# Designing a strand-pairing minibinder against a Perkinsela endonuclease/exonuclease/phosphatase

The target is an endonuclease/exonuclease/phosphatase from Perkinsela sp. CCAP 1560/4.

Target sequence: MRLLIHVSNVLGFSPGKKISLLHKAKMLALDVVLLQELHVTEDEASRLAIPGFHCFAVARDAKGGGVAVLVRDALQCSLTSQSVSEVVEHTTVCVKVGGELYFTSAYFPCGHKVSAAALSRLSQDNRRTNIIGADTNCHHEDWDRYVAPNPGWTYVSASTRRIRS

Starting binder sequence: EEEFEEAFEEFLEEFLEAFEELLEEEEENEDEPVIVIPLSPLIKEFTPEFDYDEETGKLTLISATATDASGSESLSISGGKRNWSLTRSR

Every structure and binding effect described here is a computed prediction; nothing has been measured.

## Strand 2 and the loops that flank it

The first design makes one change to the starting binder, P48L, in the middle of strand 2. Predicted affinity increases, so this design becomes the parent. P48 packs on the target's I5 and shares a backbone H-bond with it. L48 keeps the backbone bond but loses the packing, so side-chain contact doesn't explain the gain. A likelier reason is that leucine suits a β-strand better than proline, whose ring restricts the backbone. The modelled pose also shifts.

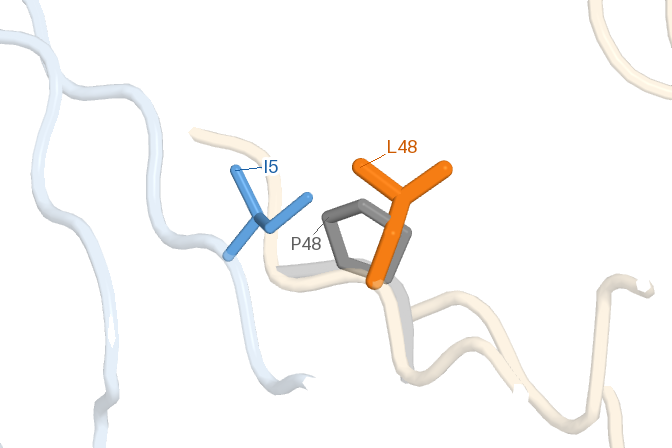
P48L on the binder, with the old side chain in gray, the new one in orange and the target's I5 in blue. Each close-up shows one of several predicted models, with close polar atoms joined by dashes; the discussion ignores those that don't recur across predictions.

The next design puts L39P, P41G, Y52F and E54S into that parent. Predicted affinity decreases, and the parent stays. In the parent, L39 packs on the target's V7, S8, N9 and D135 and shares a backbone H-bond with A134. P39 loses all of that and touches only A158. F52 keeps its backbone pairing with M1 but, without the hydroxyl, can't make Y52's H-bond to the backbone of G99. S54 swaps contact with M1 for contact with G98, and residue 41 touches nothing steadily either way. The losses at 39 are the broadest and probably matter, though the four changes can't be separated.

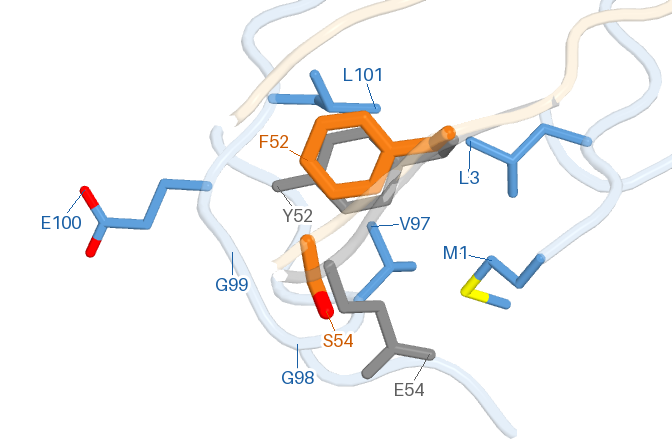
Y52F and E54S on the binder, with the target's M1, L3, V97, G98, G99, E100 and L101.

## Helix 1 and the edge of strand 1

E10K, L22G, E32Q and K44A come next, on the same parent. Predicted affinity is essentially unchanged, and the parent stays. K10 gives up E10's contact with the target's W153, while residue 22 has little to lose in helix 1. At the loop before strand 1, Q32 still pairs through its backbone with N126 and lies against R127, R128 and T129. A44 keeps its backbone bond to N9. That surviving backbone pairing may be why the set is tolerated.

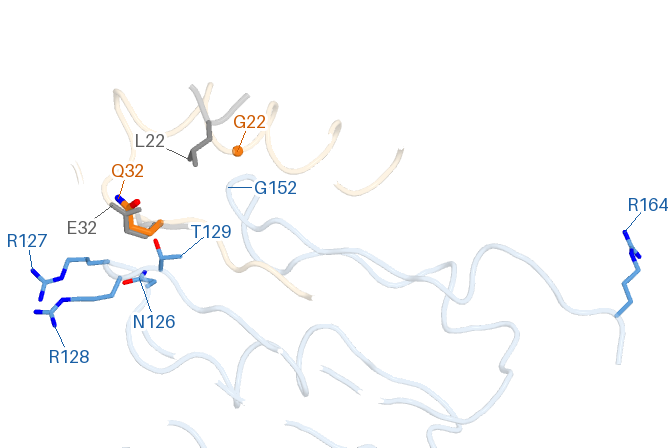
E32Q and L22G on the binder, with the target's N126, R127, R128, T129, G152 and R164.

Another design combines E32K, I35W, I37E and Y52F. Predicted affinity decreases; the parent is kept. I35 and I37 sit in strand 1, paired through their backbones with the target strand that includes N130, I132 and A134. W35 packs on several residues there, including W143 and Y155, but its backbone bonds are gone. E37 also loses its backbone bonds, along with its packing on V7, and H-bonds to T136 instead. K32 loses its bond with N126, and F52 again lacks the bond to G99. The most plausible reason is the disrupted strand pairing, with no single change to blame.

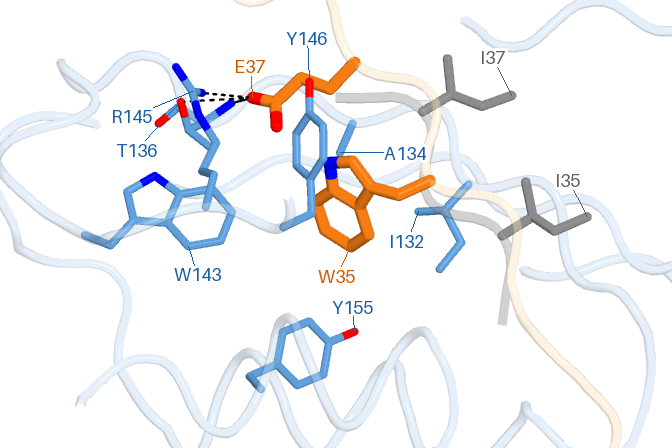
I35W and I37E on the binder, with the target's I132, A134, T136, W143, R145, Y146 and Y155.

E25K is tested alone, near the end of helix 1. Predicted affinity stays about the same, and so does the parent. E25 only grazes the target's R164, and K25 only grazes P151 and G152. Reversing the charge probably matters little because neither side chain is firmly engaged.

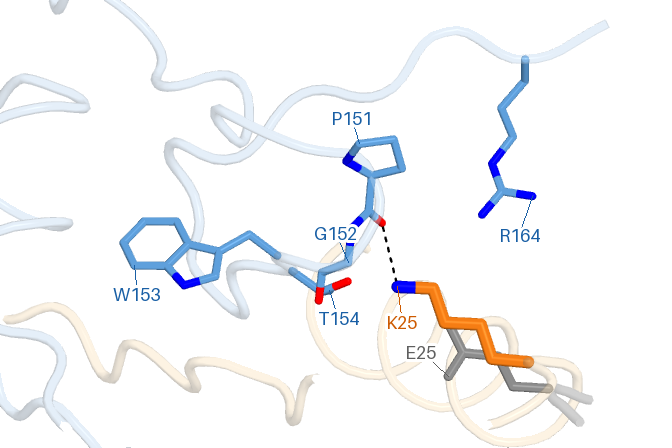
E25K on the binder, with the target's P151, G152, W153, T154 and R164.

The following design carries I37S, E45W, Y52F and G57T. Predicted affinity drops sharply, and the parent stands. The model no longer places this binder with confidence, so its new contacts can't be read. What is at stake is clear from the parent: I37 packs on the target's V7, E45 forms a salt bridge with K24, and Y52 packs on M1, L3, V97 and L101. Serine is too small and polar to replace isoleucine's greasy contact, and tryptophan has no charge to offer K24. Either could contribute, but the combination doesn't say which.

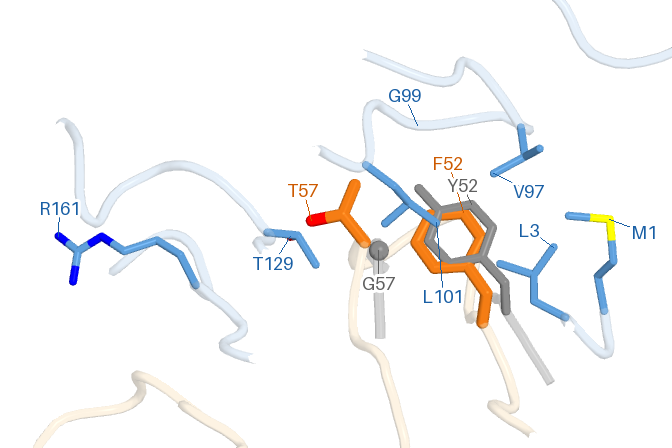
Y52F and G57T on the binder, with the target's M1, L3, V97, G99, L101, T129 and R161.

## The turn between the two strands

E3K, E32K, L39A and L48E are made together on the same parent. Predicted affinity falls by a large margin, and the parent is retained. Residue 3 touches nothing before or after. K32 holds its place beside N126, R127, R128 and T129, and E48 keeps its backbone bond to I5. The clearest loss is at 39, where alanine retains only slight contact with A134, D135 and T154. Alanine is probably too small to fill leucine's place against V7, but the burden can't be assigned to it alone.

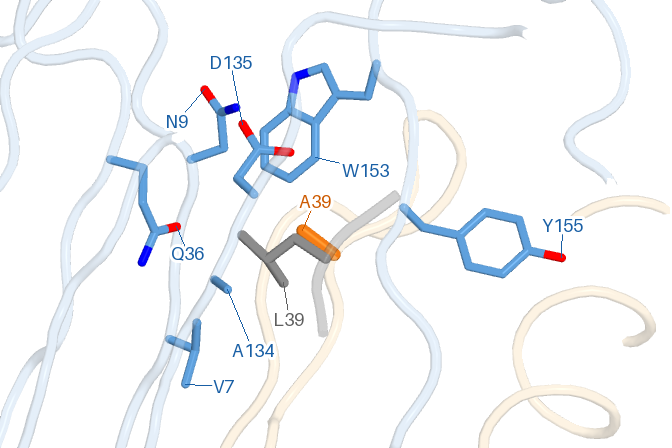
L39A on the binder, with the target's V7, N9, Q36, A134, D135, W153 and Y155.

A7N, F19Q, I37M and L42M form the next design. Predicted affinity decreases, leaving the parent in place. Yet M37 still packs on the target's V7, adds I5, and keeps its backbone bonds with I132 and A134. M42 gains a faint touch on H139, N7 loses a faint one on W153, and residue 19 has no steady contact in either version. These contacts don't explain the decrease.

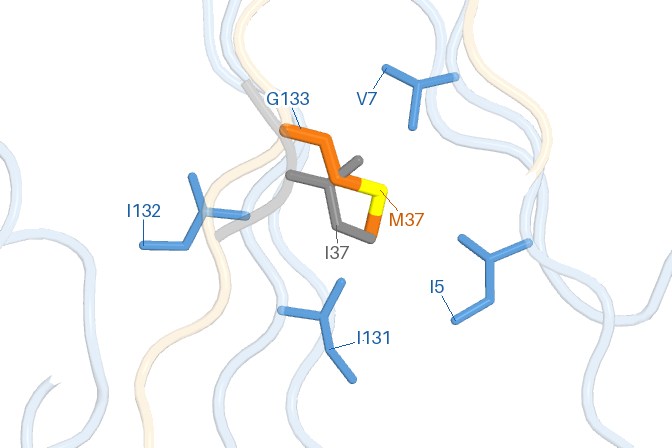
I37M on the binder, with the target's I5, V7, I131, I132 and G133.

## The outer loops and strand 3

E54T is a single change in the loop after strand 2. Predicted affinity is about level, so the parent remains. T54 still packs on the target's M1 and also reaches G98. The side chain's charge seems to count for little here, since E54 makes no salt bridge in the parent.

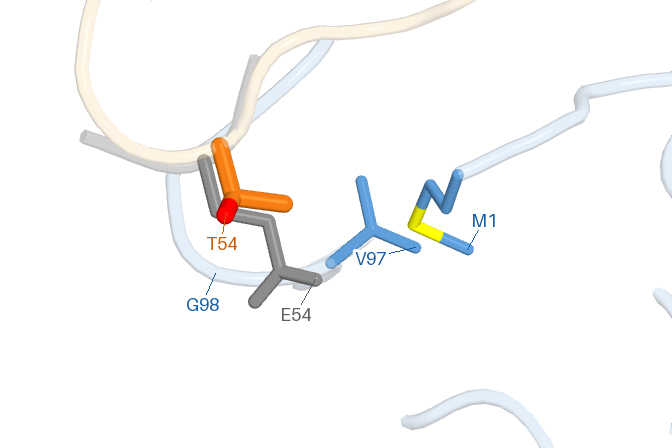
E54T on the binder, with the target's M1, V97 and G98.

E32L is also made alone. Predicted affinity again hardly moves, and the parent is unchanged. L32 loses the H-bond to T129 but keeps its backbone bond to N126 and its packing on R127 and R128. An acid beside two arginines looks valuable on paper, but the preserved contacts may be enough here.

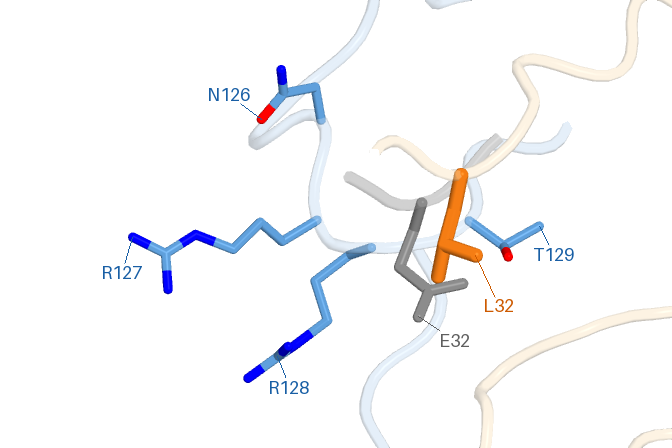
E32L on the binder, with the target's N126, R127, R128 and T129.

T67I, in strand 3, is the next single change. Predicted affinity holds steady, and the parent stays. T67 has no steady contact with the target, and I67 gains only a slight one with K24. A position this remote probably has little direct say in binding.

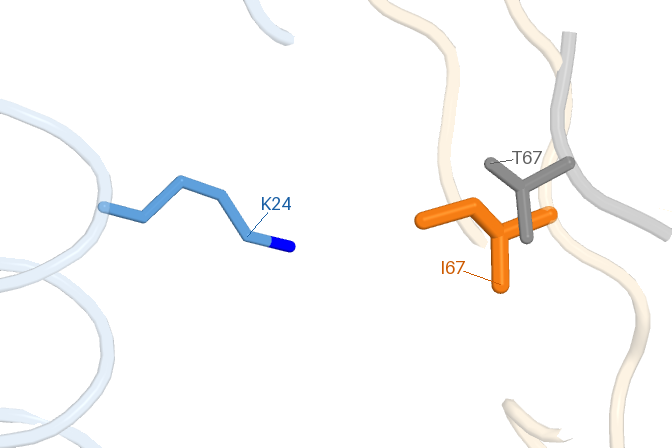
T67I on the binder, with the target's K24.

The next design joins F19Y, L39I, E49D and E54F. Predicted affinity is roughly the same, and the parent is kept. I39 still packs on V7, N9 and D135 and keeps its backbone bond with A134. D49 preserves the salt bridge to R2, and F54 spreads over M1, V97 and G98. Y19 only grazes W153. The set may be tolerated because isoleucine retains the greasy bulk at 39 and aspartate the negative charge at 49.

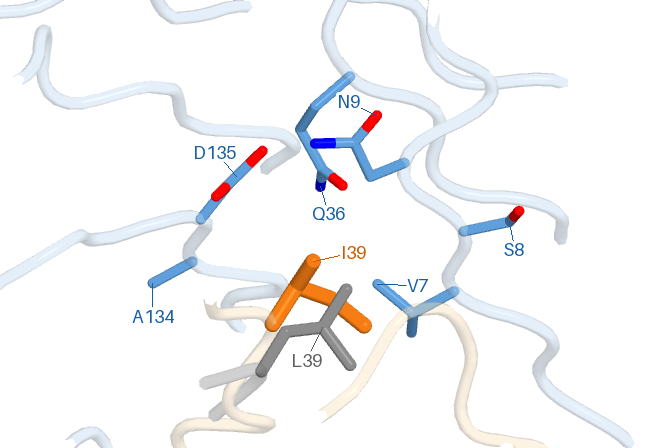
L39I on the binder, with the target's V7, S8, N9, Q36, A134 and D135.

## Strand 2 and its neighbours

A7I, E25Y, D31S and F50D are introduced together. Predicted affinity decreases, so the parent does not change. I7 and Y25 find new packing, on the target's I163 and P151, while S31 loses contact with N126. In strand 2, D50 keeps its backbone pairing with L3 but no longer packs on I5. A charged side chain is a poor stand-in for an aromatic ring against isoleucine, which is a likely but unisolated cause.

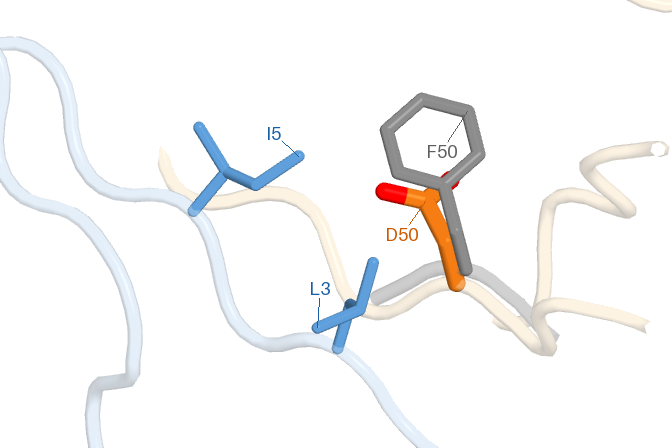
F50D on the binder, with the target's L3 and I5.

F19L, E32L, L42E and F46L make up the following design. Predicted affinity increases, and all four changes enter the new parent alongside P48L. E42 H-bonds to the target's H139, and E10 now H-bonds to H140. L46 keeps its backbone pairing with V7 but loses the one to H6, and Y52 loses its H-bond to G99. Residue 19 still touches nothing steadily. E32L alone was neutral, so the gain probably lies in the other changes or in the combination; the contacts don't settle which.

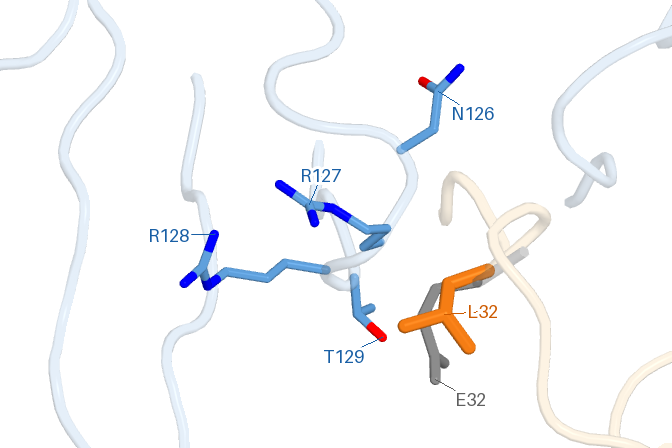
E32L on the binder, with the target's N126, R127, R128 and T129.

## The loop after strand 2 and the start of strand 1

E54P is tried alone on this new parent. Predicted affinity is nearly identical, so the parent keeps E54. P54 packs on M1 and G98, just as E54 does. D51 gains an H-bond to the backbone of M1, while the H-bonds from E10 and E42 to the target's histidines disappear. The unchanged packing at 54 fits the flat result.

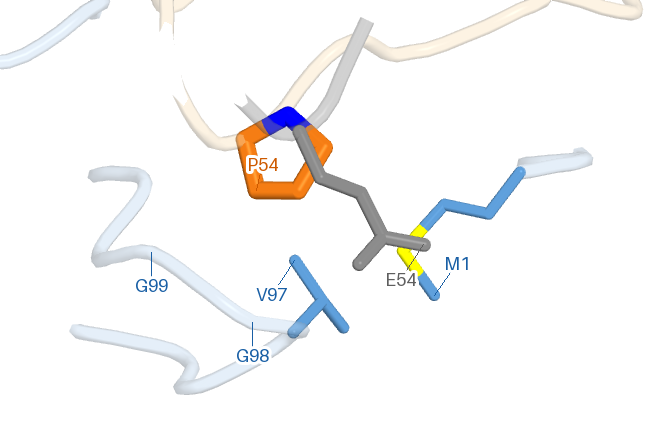
E54P on the binder, with the target's M1, V97, G98 and G99.

E5L, P33I, E54P and T67I are then combined. Predicted affinity increases, and this design becomes the new parent with all four changes. I33 keeps the backbone bond to N130 and adds packing on T129, a contact that a larger greasy side chain could plausibly favor. L5 touches nothing steadily, and neither does I67. E54P was neutral alone on this same parent, and T67I was neutral alone on the earlier one. Attention therefore falls on P33I, E5L or the combination, without deciding among them.

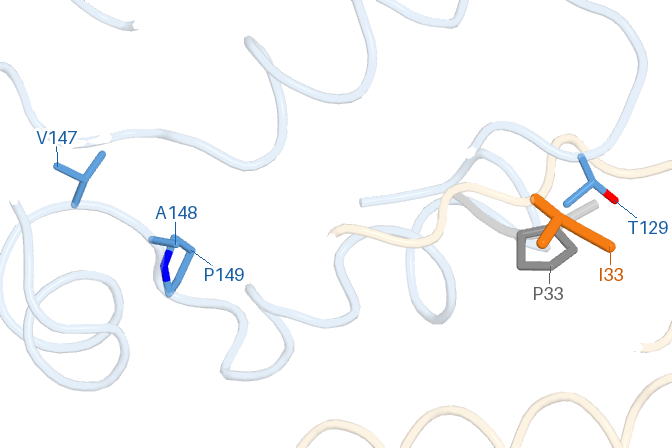
P33I on the binder, with the target's T129, V147, A148 and P149.

That last design is the best overall, with predicted affinity far above the starting binder's.

Best binder sequence: EEEFLEAFEEFLEEFLEALEELLEEEEENEDLIVIVIPLSPEIKELTLEFDYDPETGKLTLISATAIDASGSESLSISGGKRNWSLTRSR

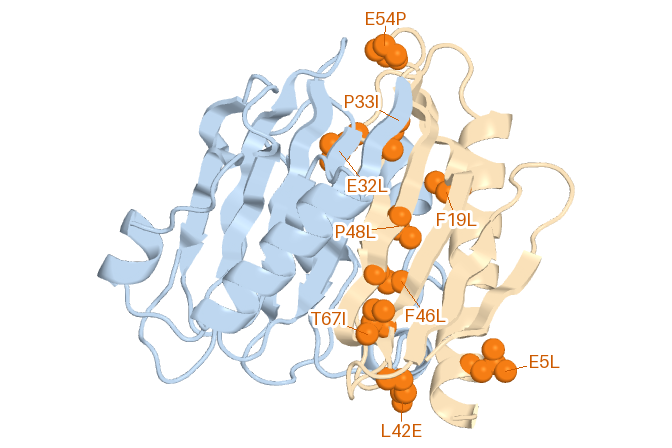
The whole final complex, with the target in pale blue, the binder in pale orange and the side chains that differ from the start as orange spheres.

## What this target wants from a binder

The predictions favor two binder strands that pair with the target's exposed strand edges: strand 1 along N130 to A134, and strand 2 along M1 to N9. Greasy side chains suit the inner positions. Isoleucine fits at 35 and 37, and phenylalanine at 50. At 39, leucine or isoleucine serves, while proline and alanine appear only in designs that lose. At 48, leucine beats proline in a direct comparison.

Charge has narrower uses: E45 facing K24, and an acid at 49 facing R2. Keeping Y52 is the cautious choice, since phenylalanine there appears only in losing sets, though never alone. The D51 salt bridge to R2 vanishes in better, neutral and worse designs alike, so it is a poor guide.

Positions 25, 32, 54 and 67 each tolerate at least one single change, leaving room to adjust other properties. The things to avoid are polar or charged replacements at 37 and 50, and anything that breaks the pairing of strand 1. Those warnings come from combined changes, so they remain likely rather than settled.